Student: What is the target?

Tutor: A Ner winged helix-turn-helix DNA-binding domain from an Alphaproteobacteria protein.

Student: Here is its sequence: MIDDKRHARIKSALSLKRISLSDIARSLAVTPSTVSIVSRGFRRSRRVEQAIADALGQRPEEIWPDRYRSGSADHHKETAMPAP

And the starting 91-residue minibinder: SPGEADEPTIDELPEILREVLAARAAAGEEGRRKRDEDIRVVREAMAAFLEREIRRMGAREAYRRYRERFESSPEERRIFEEAFREGLRRA

Structure prediction before any mutation:
Amino acid sequence: MIDDKRHARIKSALSLKRISLSDIARSLAVTPSTVSIVSRGFRRSRRVEQAIADALGQRPEEIWPDRYRSGSADHHKETAMPAP
Amino acid sequence: SPGEADEPTIDELPEILREVLAARAAAGEEGRRKRDEDIRVVREAMAAFLEREIRRMGAREAYRRYRERFESSPEERRIFEEAFREGLRRA
Repeated sequence: MIDDKRHARIKSALSLKRISLSDIARSLAVTPSTVSIVSRGFRRSRRVEQAIADALGQRPEEIWPDRYRSGSADHHKETAMPAP
Repeated sequence: SPGEADEPTIDELPEILREVLAARAAAGEEGRRKRDEDIRVVREAMAAFLEREIRRMGAREAYRRYRERFESSPEERRIFEEAFREGLRRA
């Protein structure tokens, strides 16, 4: 589901720091539209999401708690990673 | 090429466009403006993708190959045509 409130918060927070989505796109060598698509929630990309988080001075899990769980514990299919 | 793995793919773009087009806009001018902005964002991603493909295979082949991915509705077709013209202009 697209999260419009989160996208608006991200843009506002970046604006306070004088950072645009285009600035982030340039740093990643991707199009600004790609950063927009990820920020709006149409697409997932760890690298793009990390760059947004870096620009905000936050960790990705602070911005997207539902997308980023600490570790892999909640992504068990039937068994844990080989360590168990 | 750096960053290309982070760009939306041809398998993703039609799905994203359909999602944006299927979203119900809130009533009023703000709702219409938001839907139009989401469409513009996806159209720009499509144009960037098509620009790269036009450079790789030429305009005729790119159009023929990718037009079929965006034929689910008249609106989808129109947005593809707009994105293709822009990609061609940029290439």

Where is the site?

Tutor: It covers the target's helix from Ser33 to Arg40, the flanking loops with Thr31, Phe42 and Arg43, nearby Arg47, and the N-terminus around Asp4. All structures and binding effects here are computed; none are measured.

Student: Suppose the binder takes D6L. What happens to binding?

Tutor: Predicted binding decreases. Asp6, in the binder's opening loop, forms a salt bridge with target Arg47 and a hydrogen bond with Ser45. Leucine can make neither, which may explain why no reliable pose emerges.

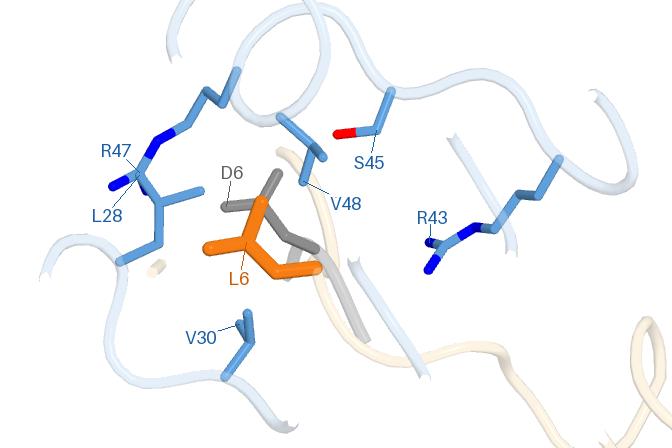
D6L near target Arg43, Ser45 and Arg47, with the old side chain gray, the new one orange and target residues blue. These views use one predicted model apiece and draw its polar contacts as dashes; the text follows the consensus of the predictions, so the two can differ.

Student: Is the A5H/E12A/E19F/E44Y variant stronger or weaker?

Tutor: Much weaker in the prediction, with its placement uncertain. It gives up binder Glu12's salt bridge to target Arg43, and alters residues against target Phe42 and Ser33. No single mutation can be blamed.

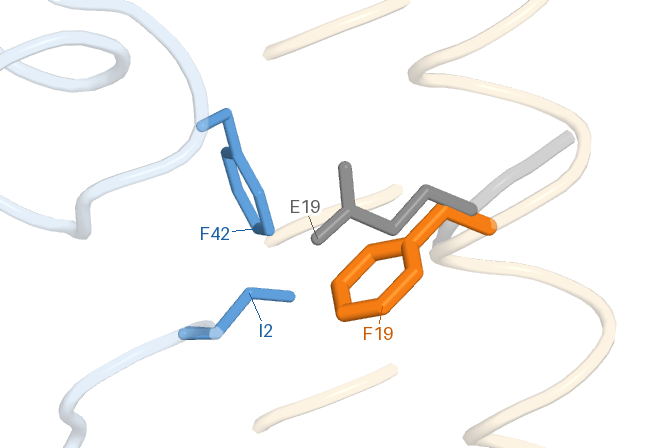
E19F near target Ile2 and Phe42, with the variant laid onto the earlier pose.

Student: In which direction does E7F push binding?

Tutor: Sharply downward, as modelled. Binder Glu7, in the opening loop, hydrogen-bonds to target Thr31 and Thr34. Phenylalanine's ring cannot replace those bonds, a likely reason the model finds no convincing complex.

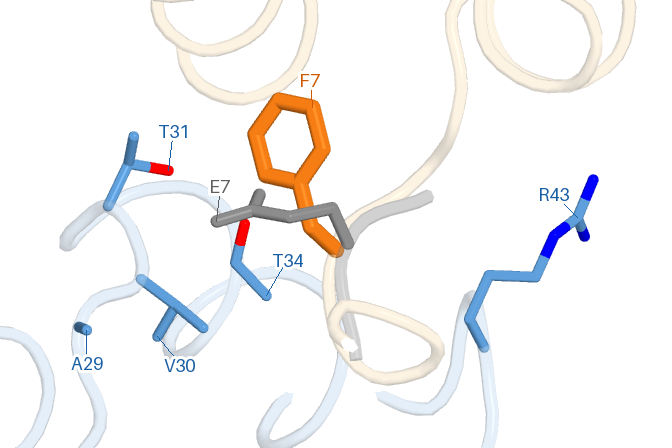
E7F near target Val30, Thr31, Thr34 and Arg43.

Student: Does A5V/E19F/K34E/A48V favour or disfavour binding?

Tutor: It strongly disfavours predicted binding and leaves the pose unresolved. K34E, in the binder's second helix, turns a salt-bridge partner of target Asp4 into a like charge. That could hurt, but the other mutations may contribute.

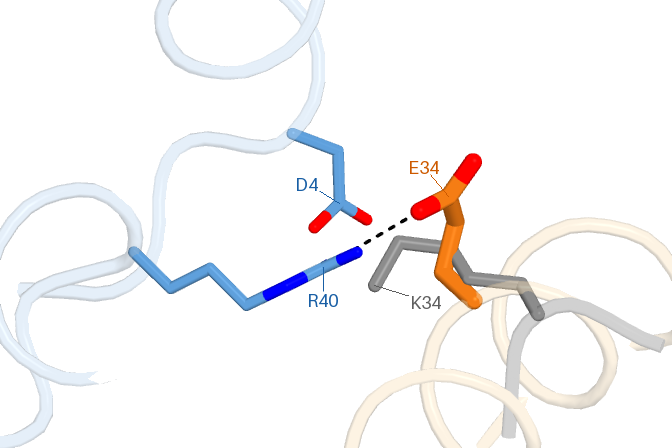
K34E near target Asp4 and Arg40.

Student: What happens with A5L alone?

Tutor: Computed binding decreases, with no dependable pose. Binder Ala5 only grazes target Arg43, so the contacts don't explain this.

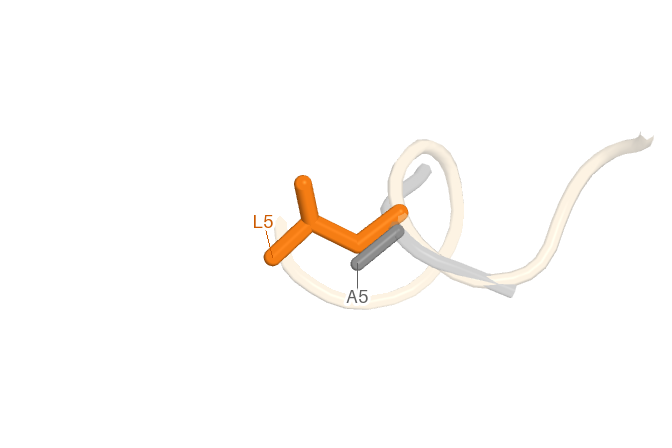
A5L, with no target residue close enough to draw.

Student: Stronger or weaker with E19R?

Tutor: Predicted to be stronger. Glu19, in the binder's first helix, rests against target Phe42. Arginine keeps that packing and adds hydrogen bonds to the backbone of target Gly41 and Phe42, probably because it can donate to carbonyls where glutamate cannot. This becomes the working design.

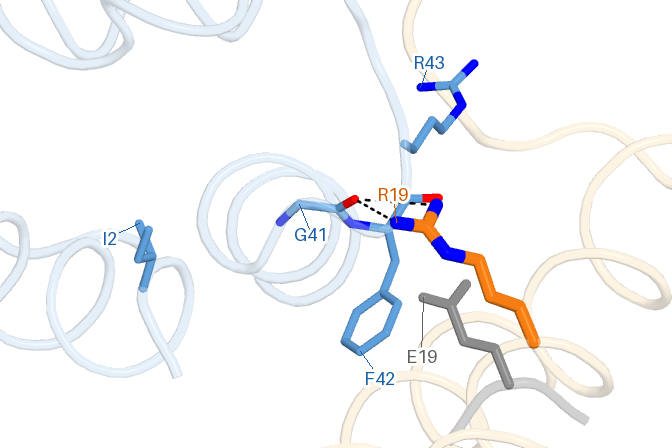
E19R near target Gly41, Phe42 and Arg43.

Student: Which way does V20I/E29A/E44D/Y63R push it?

Tutor: Upward, by prediction. Binder Ile20 still lies against target Phe42, and Asp44, in the second helix, adds a hydrogen bond to target Ser33. Binder Val41's backbone also bonds to Ser33, while binder Arg35 now meets target Ile2 and pairs with Asp4. Binder positions 29 and 63 make no lasting contact. The credit can't be divided, and all four mutations join the working design.

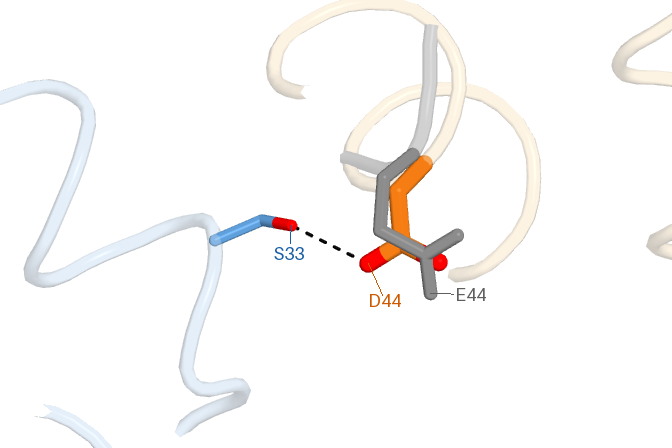
E44D beside target Ser33.

Student: Does K34A favour binding or disfavour it?

Tutor: The model strongly disfavours it. Binder Lys34 lies against target Asp4, which alanine scarcely reaches. Binder Arg35 also leaves target Ile2 and approaches the like-charged Arg40, and binder Val41 and Asp44 lose packing. The long, positive lysine may help seat this helix.

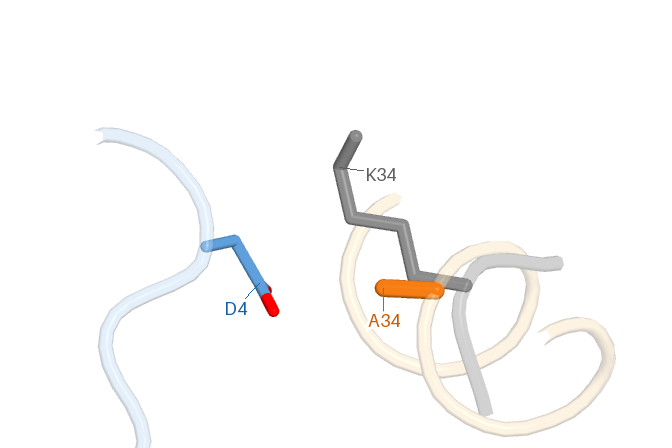
K34A near target Asp4.

Student: Suppose we introduce R19M. What happens?

Tutor: Expected binding decreases greatly. Methionine still touches target Phe42 but cannot donate a hydrogen bond to its backbone, and binder Val41's bond to target Ser33 also goes. Packing alone seems insufficient here.

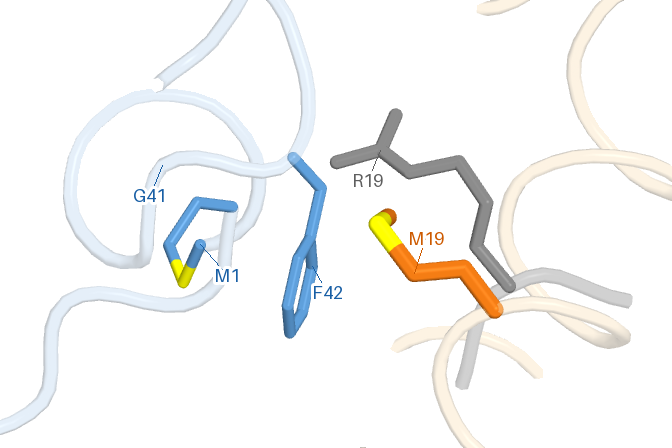
R19M near target Met1, Gly41 and Phe42.

Student: Is E7G/K34E/E37Y/A45G stronger or weaker?

Tutor: Far weaker, as computed. Binder Gly7 keeps the backbone bond to target Arg43 but loses the bonds to Thr31 and Thr34. Binder Glu34 gains a salt bridge with target Arg40, yet sits near the like-charged Asp4. Binder Tyr37 and Gly45 only brush the target, and binder Ile16 comes off target Phe42. Any of these could contribute.

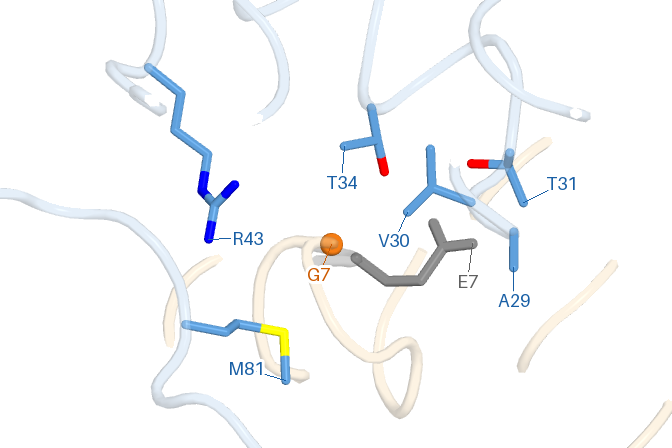
E7G near target Val30, Thr31, Thr34 and Arg43.

Student: In which direction does A5W move binding?

Tutor: Steeply downward in the model. Tryptophan gains packing against target Arg47, where binder Ala5 has no stable contact, but binder Val41 shifts from target Arg40 to Ser36 and Ile37. Given the leucine result too, bulk here may disturb how the loop sits.

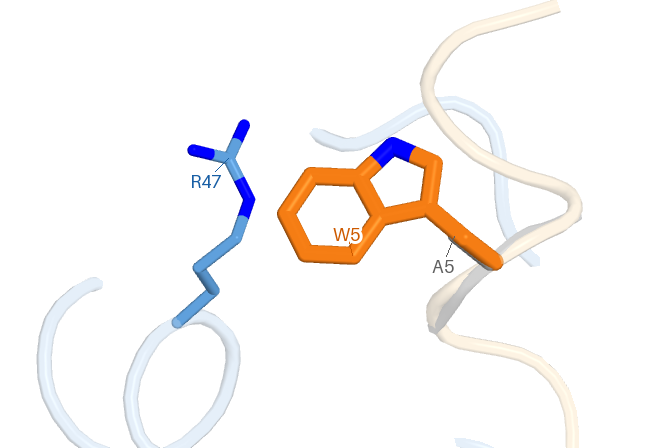
A5W beside target Arg47.

Student: Does E15R favour or disfavour binding?

Tutor: It favours predicted binding, though the contacts don't show why. Neither residue at this first-helix position touches the target consistently, and binder Arg19 even loses its bond to target Phe42's backbone. E15R enters the working design.

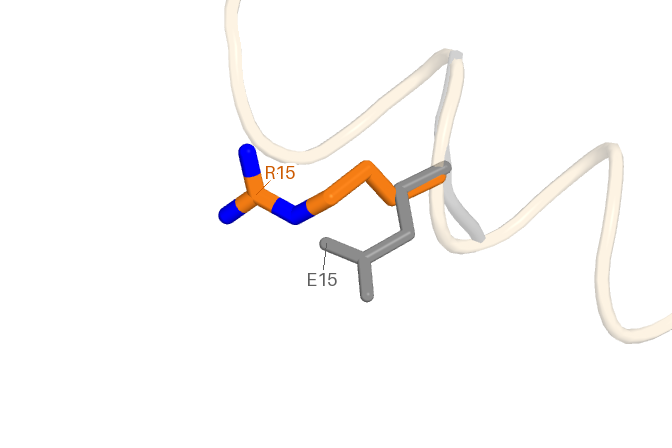
E15R, with no target residue close enough to draw.

Student: What happens to binding with P8R?

Tutor: It is predicted to decrease sharply, with no trustworthy pose. Binder Pro8 nestles against target Thr34 and Arg43. Arginine would loosen the loop and bring positive charge near Arg43, and either might matter.

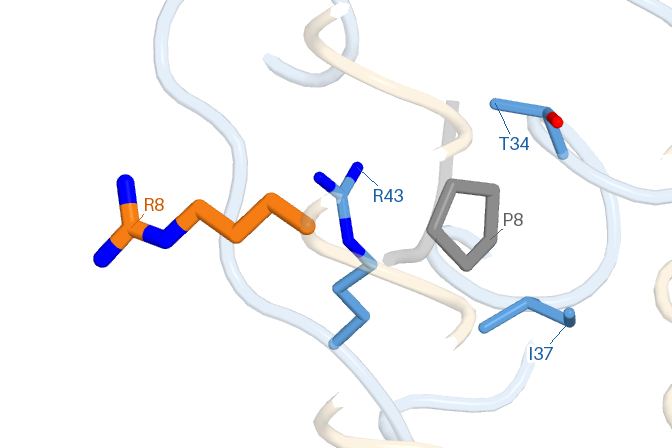
P8R near target Thr34, Ile37 and Arg43, with the variant laid onto the earlier pose.

Student: Stronger or weaker with G3F?

Tutor: Neither; the predictions are about equal. Binder Gly3 skims target Leu28, Ala29 and Val30, while phenylalanine finds no regular partner. Binder Ala5 gains a backbone bond to target Arg43 without evident benefit, so the working design keeps glycine.

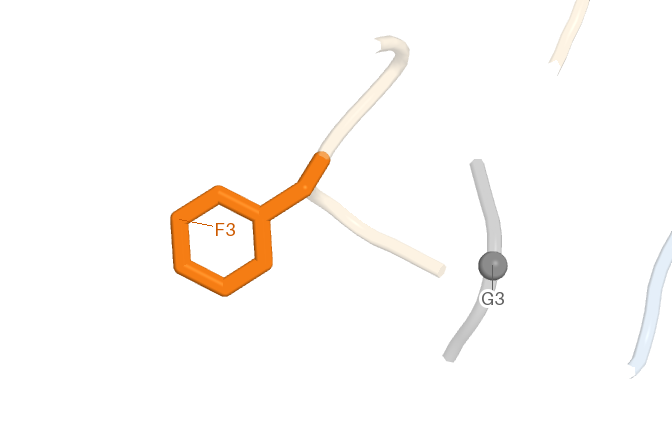
G3F, with the old binder laid onto the new pose and no target residue close enough to draw.

Student: Which way does D6Q/R19F/R35K/A45G push binding?

Tutor: Far downward, as predicted, and the complex is poorly defined. Binder Gln6 lacks the charge to pair with target Arg47, and Phe19's ring cannot donate to target Gly41's backbone. Both echo earlier single mutations, but K35's shorter reach toward target Asp4, or a helix-loosening Gly45 in the binder, could also count.

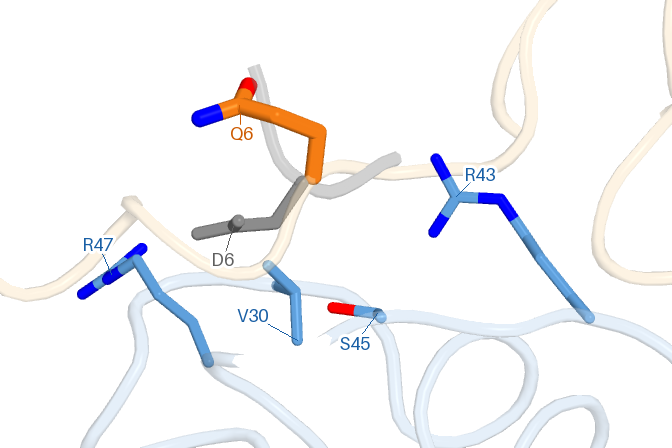
D6Q near target Arg43, Ser45 and Arg47, with the variant laid onto the earlier pose.

Student: Does E37M favour or disfavour binding?

Tutor: It disfavours modelled binding, so the working design keeps Glu37. Both residues make only glancing contact with target Arg40 from the second helix. Losing a negative charge near that arginine is a possible cause.

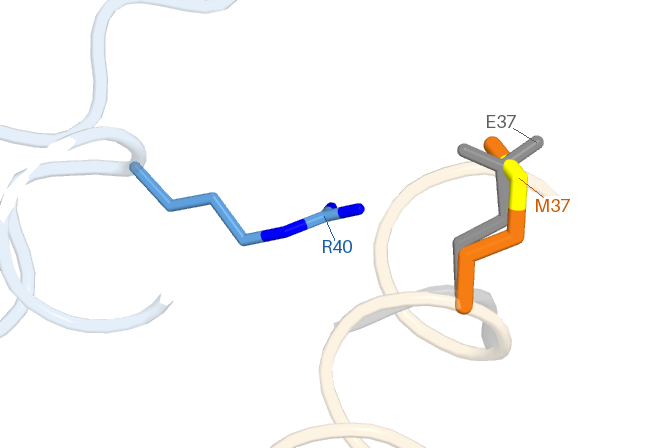
E37M near target Arg40.

Student: Which design is best overall?

Tutor: The one carrying E15R/E19R/V20I/E29A/E44D/Y63R, predicted to bind far better than the start, with a confidently modelled interface: SPGEADEPTIDELPRILRRILAARAAAGAEGRRKRDEDIRVVRDAMAAFLEREIRRMGAREARRRYRERFESSPEERRIFEEAFREGLRRA

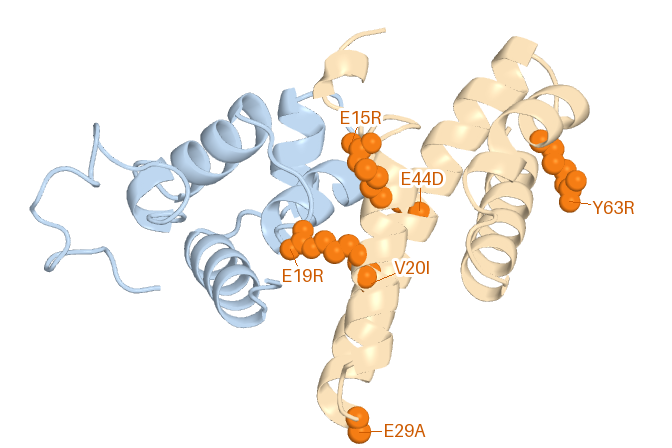
The whole final complex, with the target pale blue, the binder pale orange and side chains that differ from the start as orange spheres.

Student: So what does this target want from a binder?

Tutor: The predictions favour an opening loop with acidic Asp6 facing target Arg47, Glu7 hydrogen-bonding to target Thr31 and Thr34, and Pro8 against target Arg43, which also pairs with binder Glu12. On the first helix, they favour Arg19, which both packs on target Phe42 and bonds to the neighbouring backbone, alongside hydrophobic Ile16 and Ile20. Arg15 helps for reasons that remain unclear.

On the second helix, the favoured design sets long, positive Lys34 and Arg35 by target Asp4, acidic Glu37 and Asp38 by target Arg40, and Val41 and Asp44 at target Ser33. Several of these roles rest on modelled contacts without an isolating variant.

The predictions argue against enlarging binder Ala5, replacing Pro8 with arginine, trimming Lys34, or putting hydrophobic side chains at binder positions 6, 7, 19 and 37.